# A minibinder against a bacterial N-acetyltransferase

The target is a bacterial N-acetyltransferase.

Target sequence: MKNAFLVGESIYLRPLEQEDAAQLAAWLNDREVTRTLLVHRPINRAGEERYLEQIAQSENDVNLGIARRDDALIGVTGLSALDTKNRHASFGIFIGDKTQWGKGYGSEATRLMVGYAFDTLNLNKVWLHVIEHNERAIRAYERVGFRREGLLRDHAFVEGRYWAEVVMSLLREDWQRARAG

Starting binder: MSKRERFDRIIEAFREAFDASDGSESSYLTLLTAAVRALLRLGLLGPDNDDEAFERFREIRDEARRRRR

Predicted starting complex, target first:
Amino acid sequence: MKNAFLVGESIYLRPLEQEDAAQLAAWLNDREVTRTLLVHRPINRAGEERYLEQIAQSENDVNLGIARRDDALIGVTGLSALDTKNRHASFGIFIGDKTQWGKGYGSEATRLMVGYAFDTLNLNKVWLHVIEHNERAIRAYERVGFRREGLLRDHAFVEGRYWAEVVMSLLREDWQRARAG
Amino acid sequence: MSKRERFDRIIEAFREAFDASDGSESSYLTLLTAAVRALLRLGLLGPDNDDEAFERFREIRDEARRRRR
């Protein structure tokens, strides 16, 4: 494990490094990966390297690579729009390696980030948008304890059409109650 | 103290801390992170023994879960 920040049983979360940029660009150019993401700008390797530098300097974002215990990078997760006054942040995740889908890695990484958000950053709420056709992600979020709270009509333009986005959230109180049960 | 003895000591420190915790998944993952980072910092965890370490962490969790029923 290299520079592990948060550790699960199957995966660990670490800071993204510049050598990750080529893999990130490859994933973000893969149509199957991006169909369910909110990526809206074209990205080459140089553009991804600049993006990584930008987010590494942000005080309002936490961005981590998802790696297996064998150090294979399989995805990215993070918190953004961090609001310390109102104690909430937006959550995002993707598993870029398609061969690693359906193995519980996304849910494990989500639980690590949510735990970090509530127990370390002392947040009250973690929220997210998810494109409505991404039923796998919606179900995975519900299993973690996220609840649907809204719908943003025609909020994403993907593959020549508009999609709604489902707004989901998890409150600290609900997280703590689920831990107690 | 040998590397093996230091490895075992950190696993047992994890056990003591987890047994004293609320036993939740969040507590497990928090303490797991701390224990694994300690092993890595001290050069006590690598490809040769990481499967053993994670098996022992799971056993500790599962034993504690059985006791709390």

All structures and outcomes here are computed, with each verdict resting on a prediction of the interface rather than an experiment.

## Helices 2 and 3 against the target's N-terminal region

The first variant combined R37M, R58Y and R61H, and computed binding fell sharply. In the starting binder, R37 on helix 2 hydrogen-bonded to the backbone of the target's F5. On helix 3, R58 lay against the target's E9 and R61 formed a salt bridge with it. The variant could not be placed reliably on the target. Losing positive charge around E9 may have contributed, as may methionine's inability to donate a side-chain hydrogen bond.

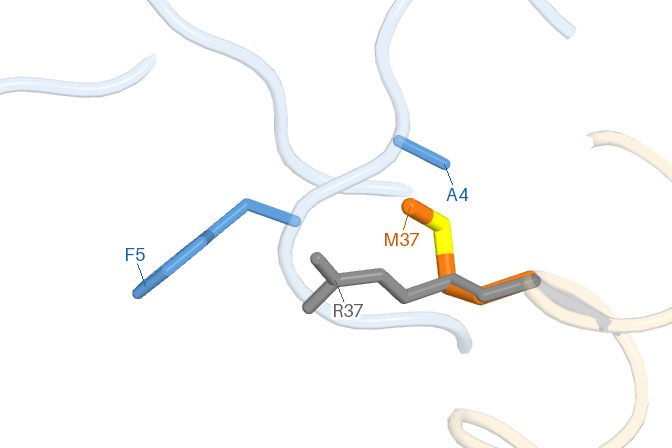
R37M near the target's A4 and F5, with the old side chain gray, the new one orange and target residues blue. The close-ups each come from a single predicted structure, whose polar contacts are dashed; the discussion ignores those that don't recur across predictions.

S27N, Y28R and L29M, all on helix 2, were together predicted to be strongly deleterious. S27 had only grazed the target's R179, but Y28 had packed against and hydrogen-bonded to the target's E9, and L29 had rested on its L112. No dependable complex emerged. Trading a ring and a branched side chain for flexible ones may have loosened the fit.

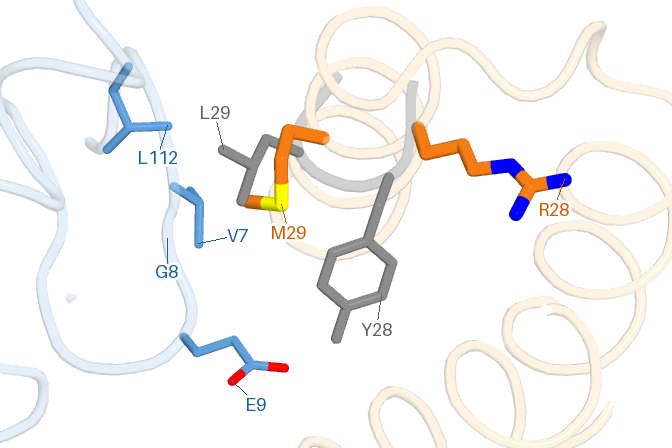
L29M and Y28R with the target's V7, G8, E9 and L112.

R61K alone was predicted to be neutral. Lysine kept the salt bridge to the target's E9, suggesting that either positive side chain could serve. Elsewhere, the binder's D50 lost a backbone hydrogen bond to the target's R69. The starting design remained the running best.

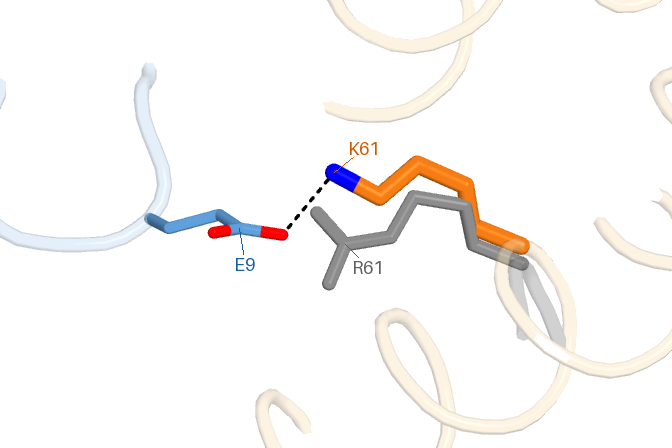
R61K beside the target's E9.

With S26F, L32W and D51Y, the modelled interface deteriorated badly. On helix 2, S26 had hydrogen-bonded to the target's D119 and touched its W175 and R179, while L32 lay on the target's V7 and G8. D51, on helix 3, had paired with the target's R69. The new pose was too uncertain to interpret. Tryptophan might have crowded the close approach to G8, and tyrosine gave up the charge pair, but neither was tested separately.

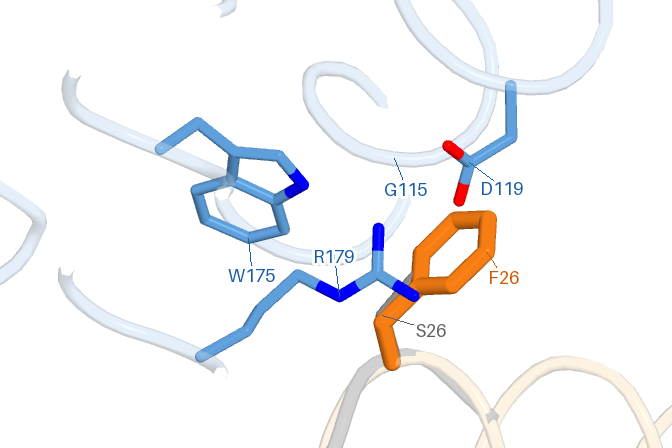
S26F among the target's G115, D119, W175 and R179.

Computed binding held about level with R9A, D50E and R69Q, which were not kept. The binder's own R9 and R69 had no lasting contact with the target, nor did their replacements. D50 on helix 3 had made a salt bridge and a backbone hydrogen bond to the target's R69, whereas E50 merely packed against it. Those polar contacts therefore looked dispensable.

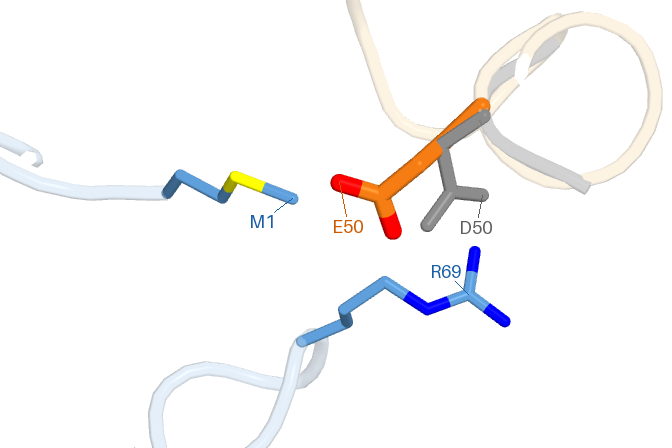
D50E with the target's M1 and R69.

The next variant, R37E, F54W and R58M, was predicted to weaken binding greatly. F54 on helix 3 had nestled among the target's M1, V7, E9 and R69, and tryptophan may have been too large for that space. The variant also reversed the charge of the residue that bonded to the target's F5 backbone and removed an arginine beside its E9. Without a credible pose, these explanations could not be separated.

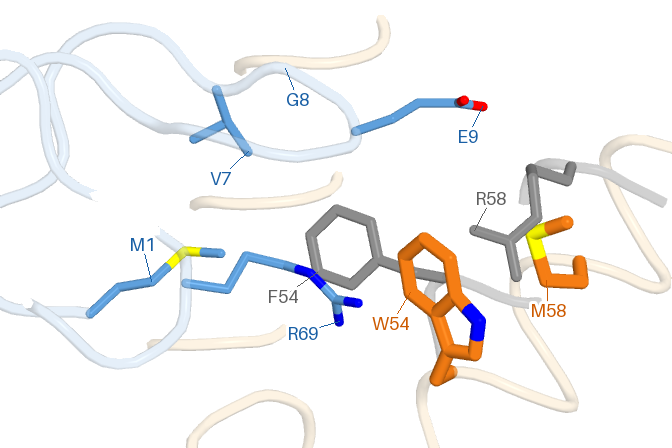
F54W and R58M with the target's M1, V7, G8, E9 and R69.

Y28F, L29Q and V36R likewise sent computed binding far down. Phenylalanine lacked the hydroxyl Y28 had offered the target's E9. Glutamine put a polar group where L29 had met the target's L112, and arginine put a charge where V36 had covered its M1 and V7. No binding arrangement was predicted with confidence, plausibly because greasy surfaces had lost their nonpolar partners.

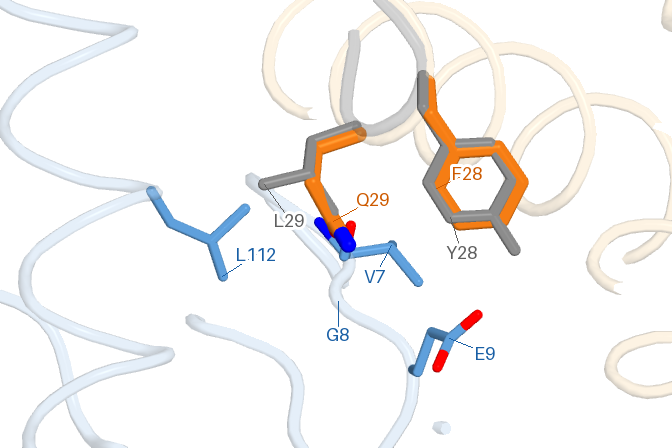
L29Q and Y28F near the target's V7, G8, E9 and L112.

## The start of helix 2 and the target's helices

S26W by itself was predicted to strengthen binding, and it became the running best. Serine had hydrogen-bonded to the target's D119 and touched W175 and R179. Tryptophan gave up that bond but kept the packing, extending it to the target's R111 and V114. The broad indole ring probably covered helical surface that serine had left open. An aromatic residue could evidently fit here, so the earlier variant containing S26F had not been a verdict on bulk at this position.

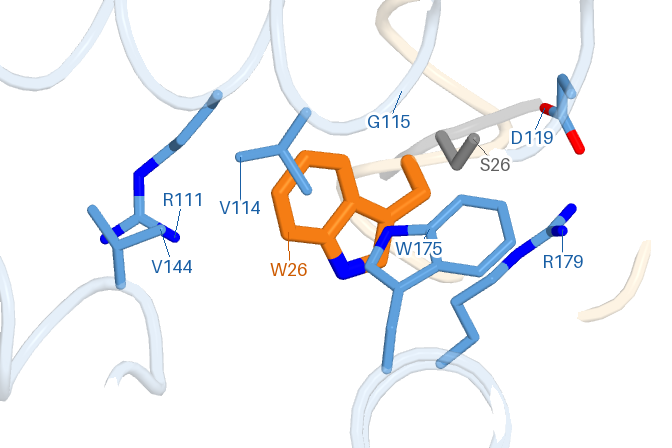
S26W with the target's R111, V114, G115, D119, W175 and R179.

Adding S2T, R6E and T30R raised computed binding substantially, and all three were carried forward. Binder positions 2 and 6 made no persistent target contact before or after, and R30 on helix 2 only brushed the target's D119, as threonine had. The visible change was at the binder's W26, which left the target's R111 and V114, settled against Y116 and D119, and formed a hydrogen bond to D119. Better seating of the ring may have helped, but the substituted residues' own contacts did not explain the gain.

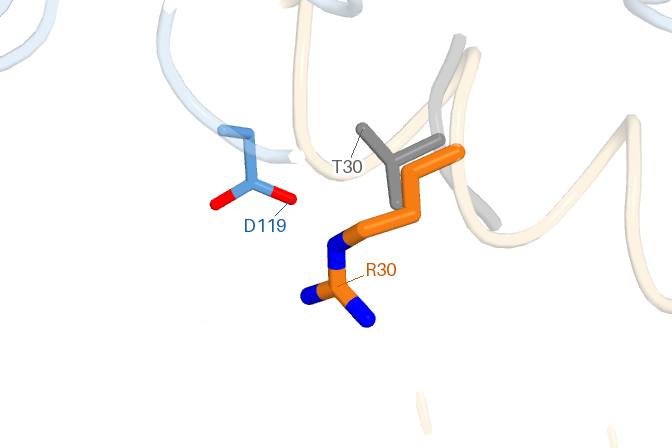
T30R beside the target's D119.

On that background, L29F, R30D and D50Q were predicted to be beneficial, giving a new running best. F29 kept leucine's contact with the target's L112 and also reached G8, where the absence of a side chain plausibly left room for a ring. Q50 exchanged a salt bridge with the target's R69 for a hydrogen bond to its backbone. D30 brought a negative charge close to the target's D119, which would ordinarily be unfavorable, so the set may have gained despite it.

The neighbors adjusted too. The binder's S27 gained a hydrogen bond to the target's R179, and R58 a salt bridge to the target's E9, while Y28, L32 and F54 stopped packing on E9. No single substitution could take the credit.

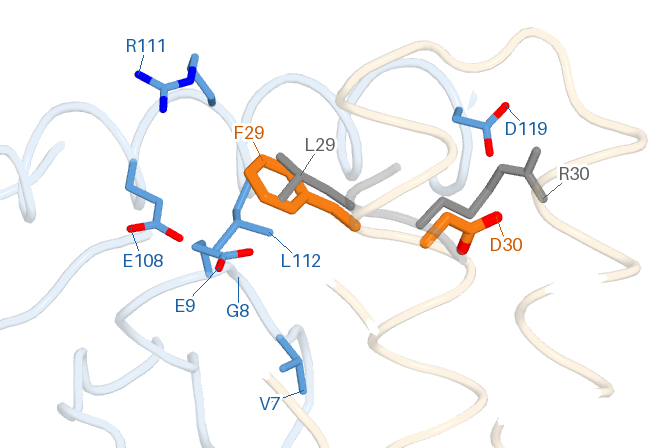
L29F and R30D with the target's G8, E9, L112 and D119.

## Along helix 2 and across to helix 3

The modelled interface deteriorated severely with S24E, F29L and T33I, and no trustworthy pose remained. S24, in the loop before helix 2, had touched the target's R179, and F29 had spanned its G8 and L112. T33 had packed on the target's L6 and V7 while hydrogen-bonding to the V7 backbone. Since leucine had served at position 29 before, the other substitutions were likelier culprits. Isoleucine, in particular, shares threonine's branching but lacks its hydroxyl.

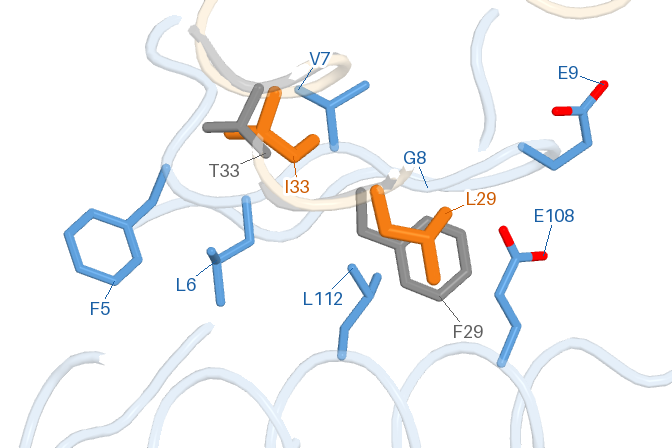
F29L and T33I with the target's L6, V7, G8 and L112.

E25I, T33Y and L40V, all on helix 2, also brought a large drop in computed binding. In the running best, E25 lay against the target's R111 and formed a salt bridge, which isoleucine could not do. Tyrosine was probably too long to reproduce T33's bond to the target's V7 backbone, and valine had less reach than L40 toward its M1. These remained guesses, because the variant's position on the target was unresolved.

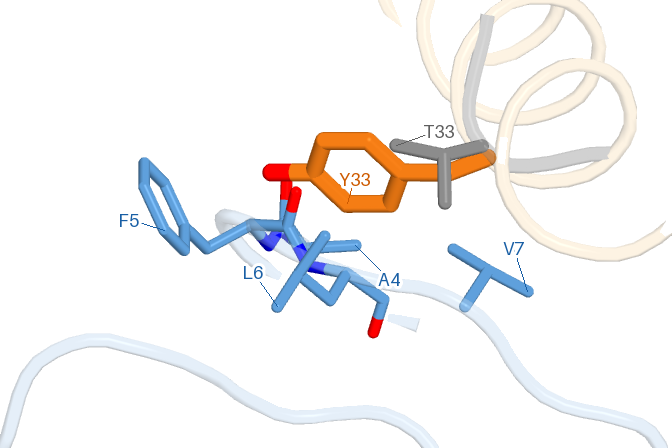
T33Y beside the target's A4, F5, L6 and V7.

D30E, L40K and R58V were predicted to weaken binding considerably. This time the binder adopted a different pose. Position 30 moved from beside the target's D119 to skim F5, position 40 left the target's M1 to hydrogen-bond with the D119 backbone, and position 58 exchanged its salt bridge with the target's E9 for packing on T84. Losing both a hydrophobic contact and a charge pair probably undermined the original arrangement, and the new contacts did not compensate.

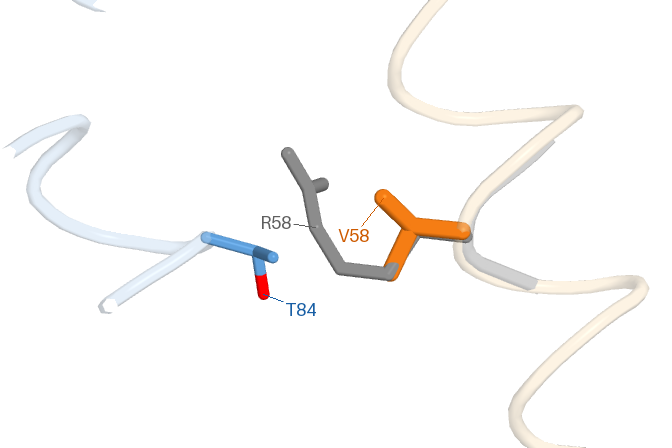
R58V with the target's T84, the old binder superposed on the new pose.

E25P alone was predicted to be highly deleterious. Proline made no sustained target contact, so glutamate's packing and salt bridge with the target's R111 were gone. The adjacent W26 also lost its packing on the target's L112 and Y116 and its hydrogen bond to D119, although Y28 regained packing on the target's E9. Proline restricts the backbone, so it may have unseated the tryptophan as well as removing a useful charge.

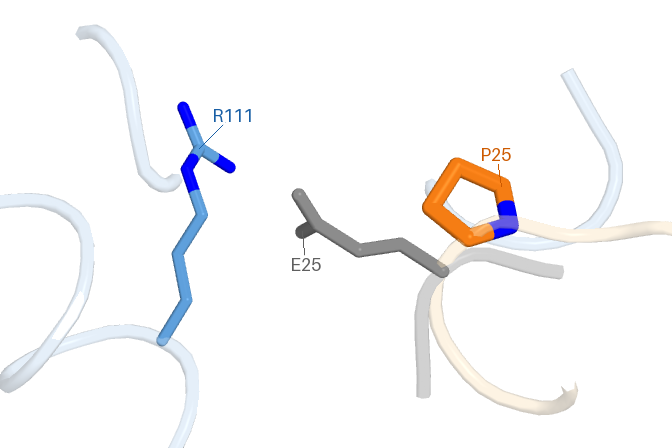
E25P next to the target's R111.

Computed binding dropped steeply with W26L, L40W and F54Q, leaving no convincing complex. W26 had covered the target's L112, G115, Y116, D119 and W175, and leucine could supply neither that breadth nor the hydrogen bond to D119. Tryptophan added bulk where L40 had met the target's M1, and glutamine replaced the ring that had rested on its M1, V7 and R69. Any of these could have contributed.

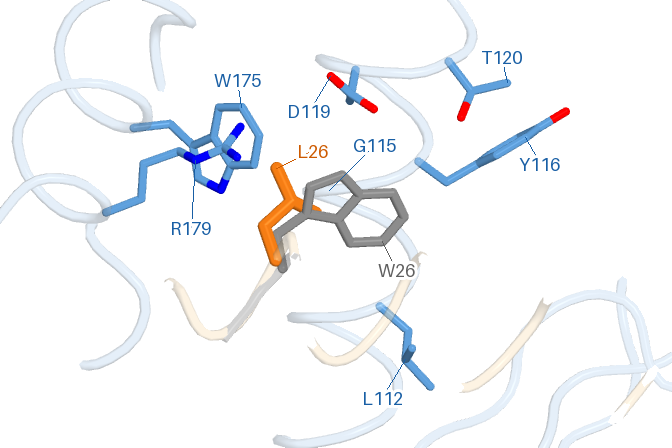
W26L with the target's L112, G115, Y116, D119 and W175.

F54S, made on its own, was predicted to weaken binding drastically. Phenylalanine had joined the target's M1, V7 and R69 in one packed patch, and with serine the binder had no well-defined pose. The small polar side chain presumably left a gap, and it may also have weakened packing within the binder.

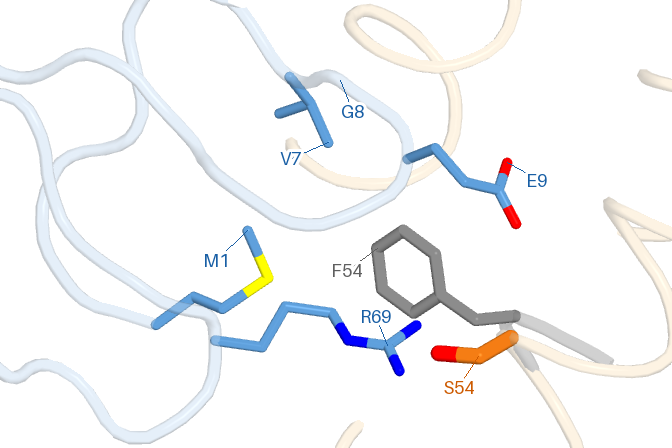
F54S with the target's M1, V7, G8, E9 and R69.

## What the target wants from a binder

The best design overall carried S2T, R6E, S26W, L29F, T30D (by way of arginine) and D50Q. Its interface was confidently modelled, and its predicted binding was far stronger than that of the starting design.

Final binder: MTKREEFDRIIEAFREAFDASDGSEWSYFDLLTAAVRALLRLGLLGPDNQDEAFERFREIRDEARRRRR

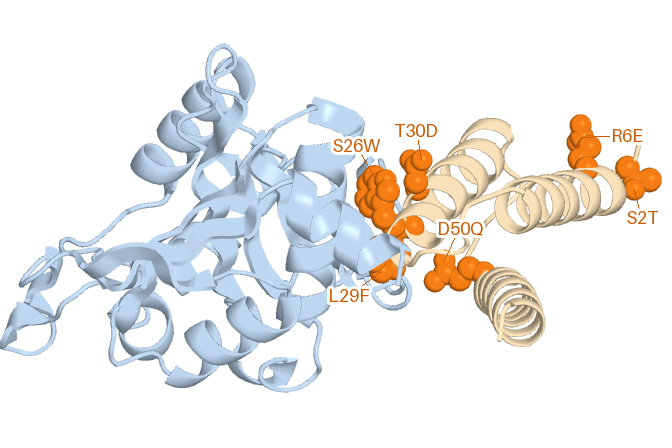
The final complex, with the target pale blue, the binder pale orange and side chains that differ from the start shown as orange spheres.

The predictions favor tryptophan at binder position 26, spread over the target's helical surface around L112, G115, Y116 and W175 and hydrogen-bonded to D119. They also favor glutamate at 25, paired with the target's R111, and phenylalanine at 54, against its M1, V7 and R69. These preferences have the clearest support, because each position was changed alone.

Evidence from combined substitutions suggests keeping a nonpolar face along helix 2. F29, L32, V36 and L40 cover the target's L112, G8, V7 and M1, while T33 and R37 hydrogen-bond to its N-terminal backbone. Around the target's E9, the models favor the hydroxyl of Y28 and positive charges at 58 and 61, with lysine serving about as well as arginine at 61. Binder position 50 appears tolerant of different polar residues, and position 30 shows no clear charge preference.

The predictions argue most directly against proline at 25 and a small polar residue at 54. More tentatively, they disfavor charged or polar residues on the nonpolar face, loss of the threonine at 33, removal of the positive charges near the target's E9, and extra bulk at 32, 40 or 54.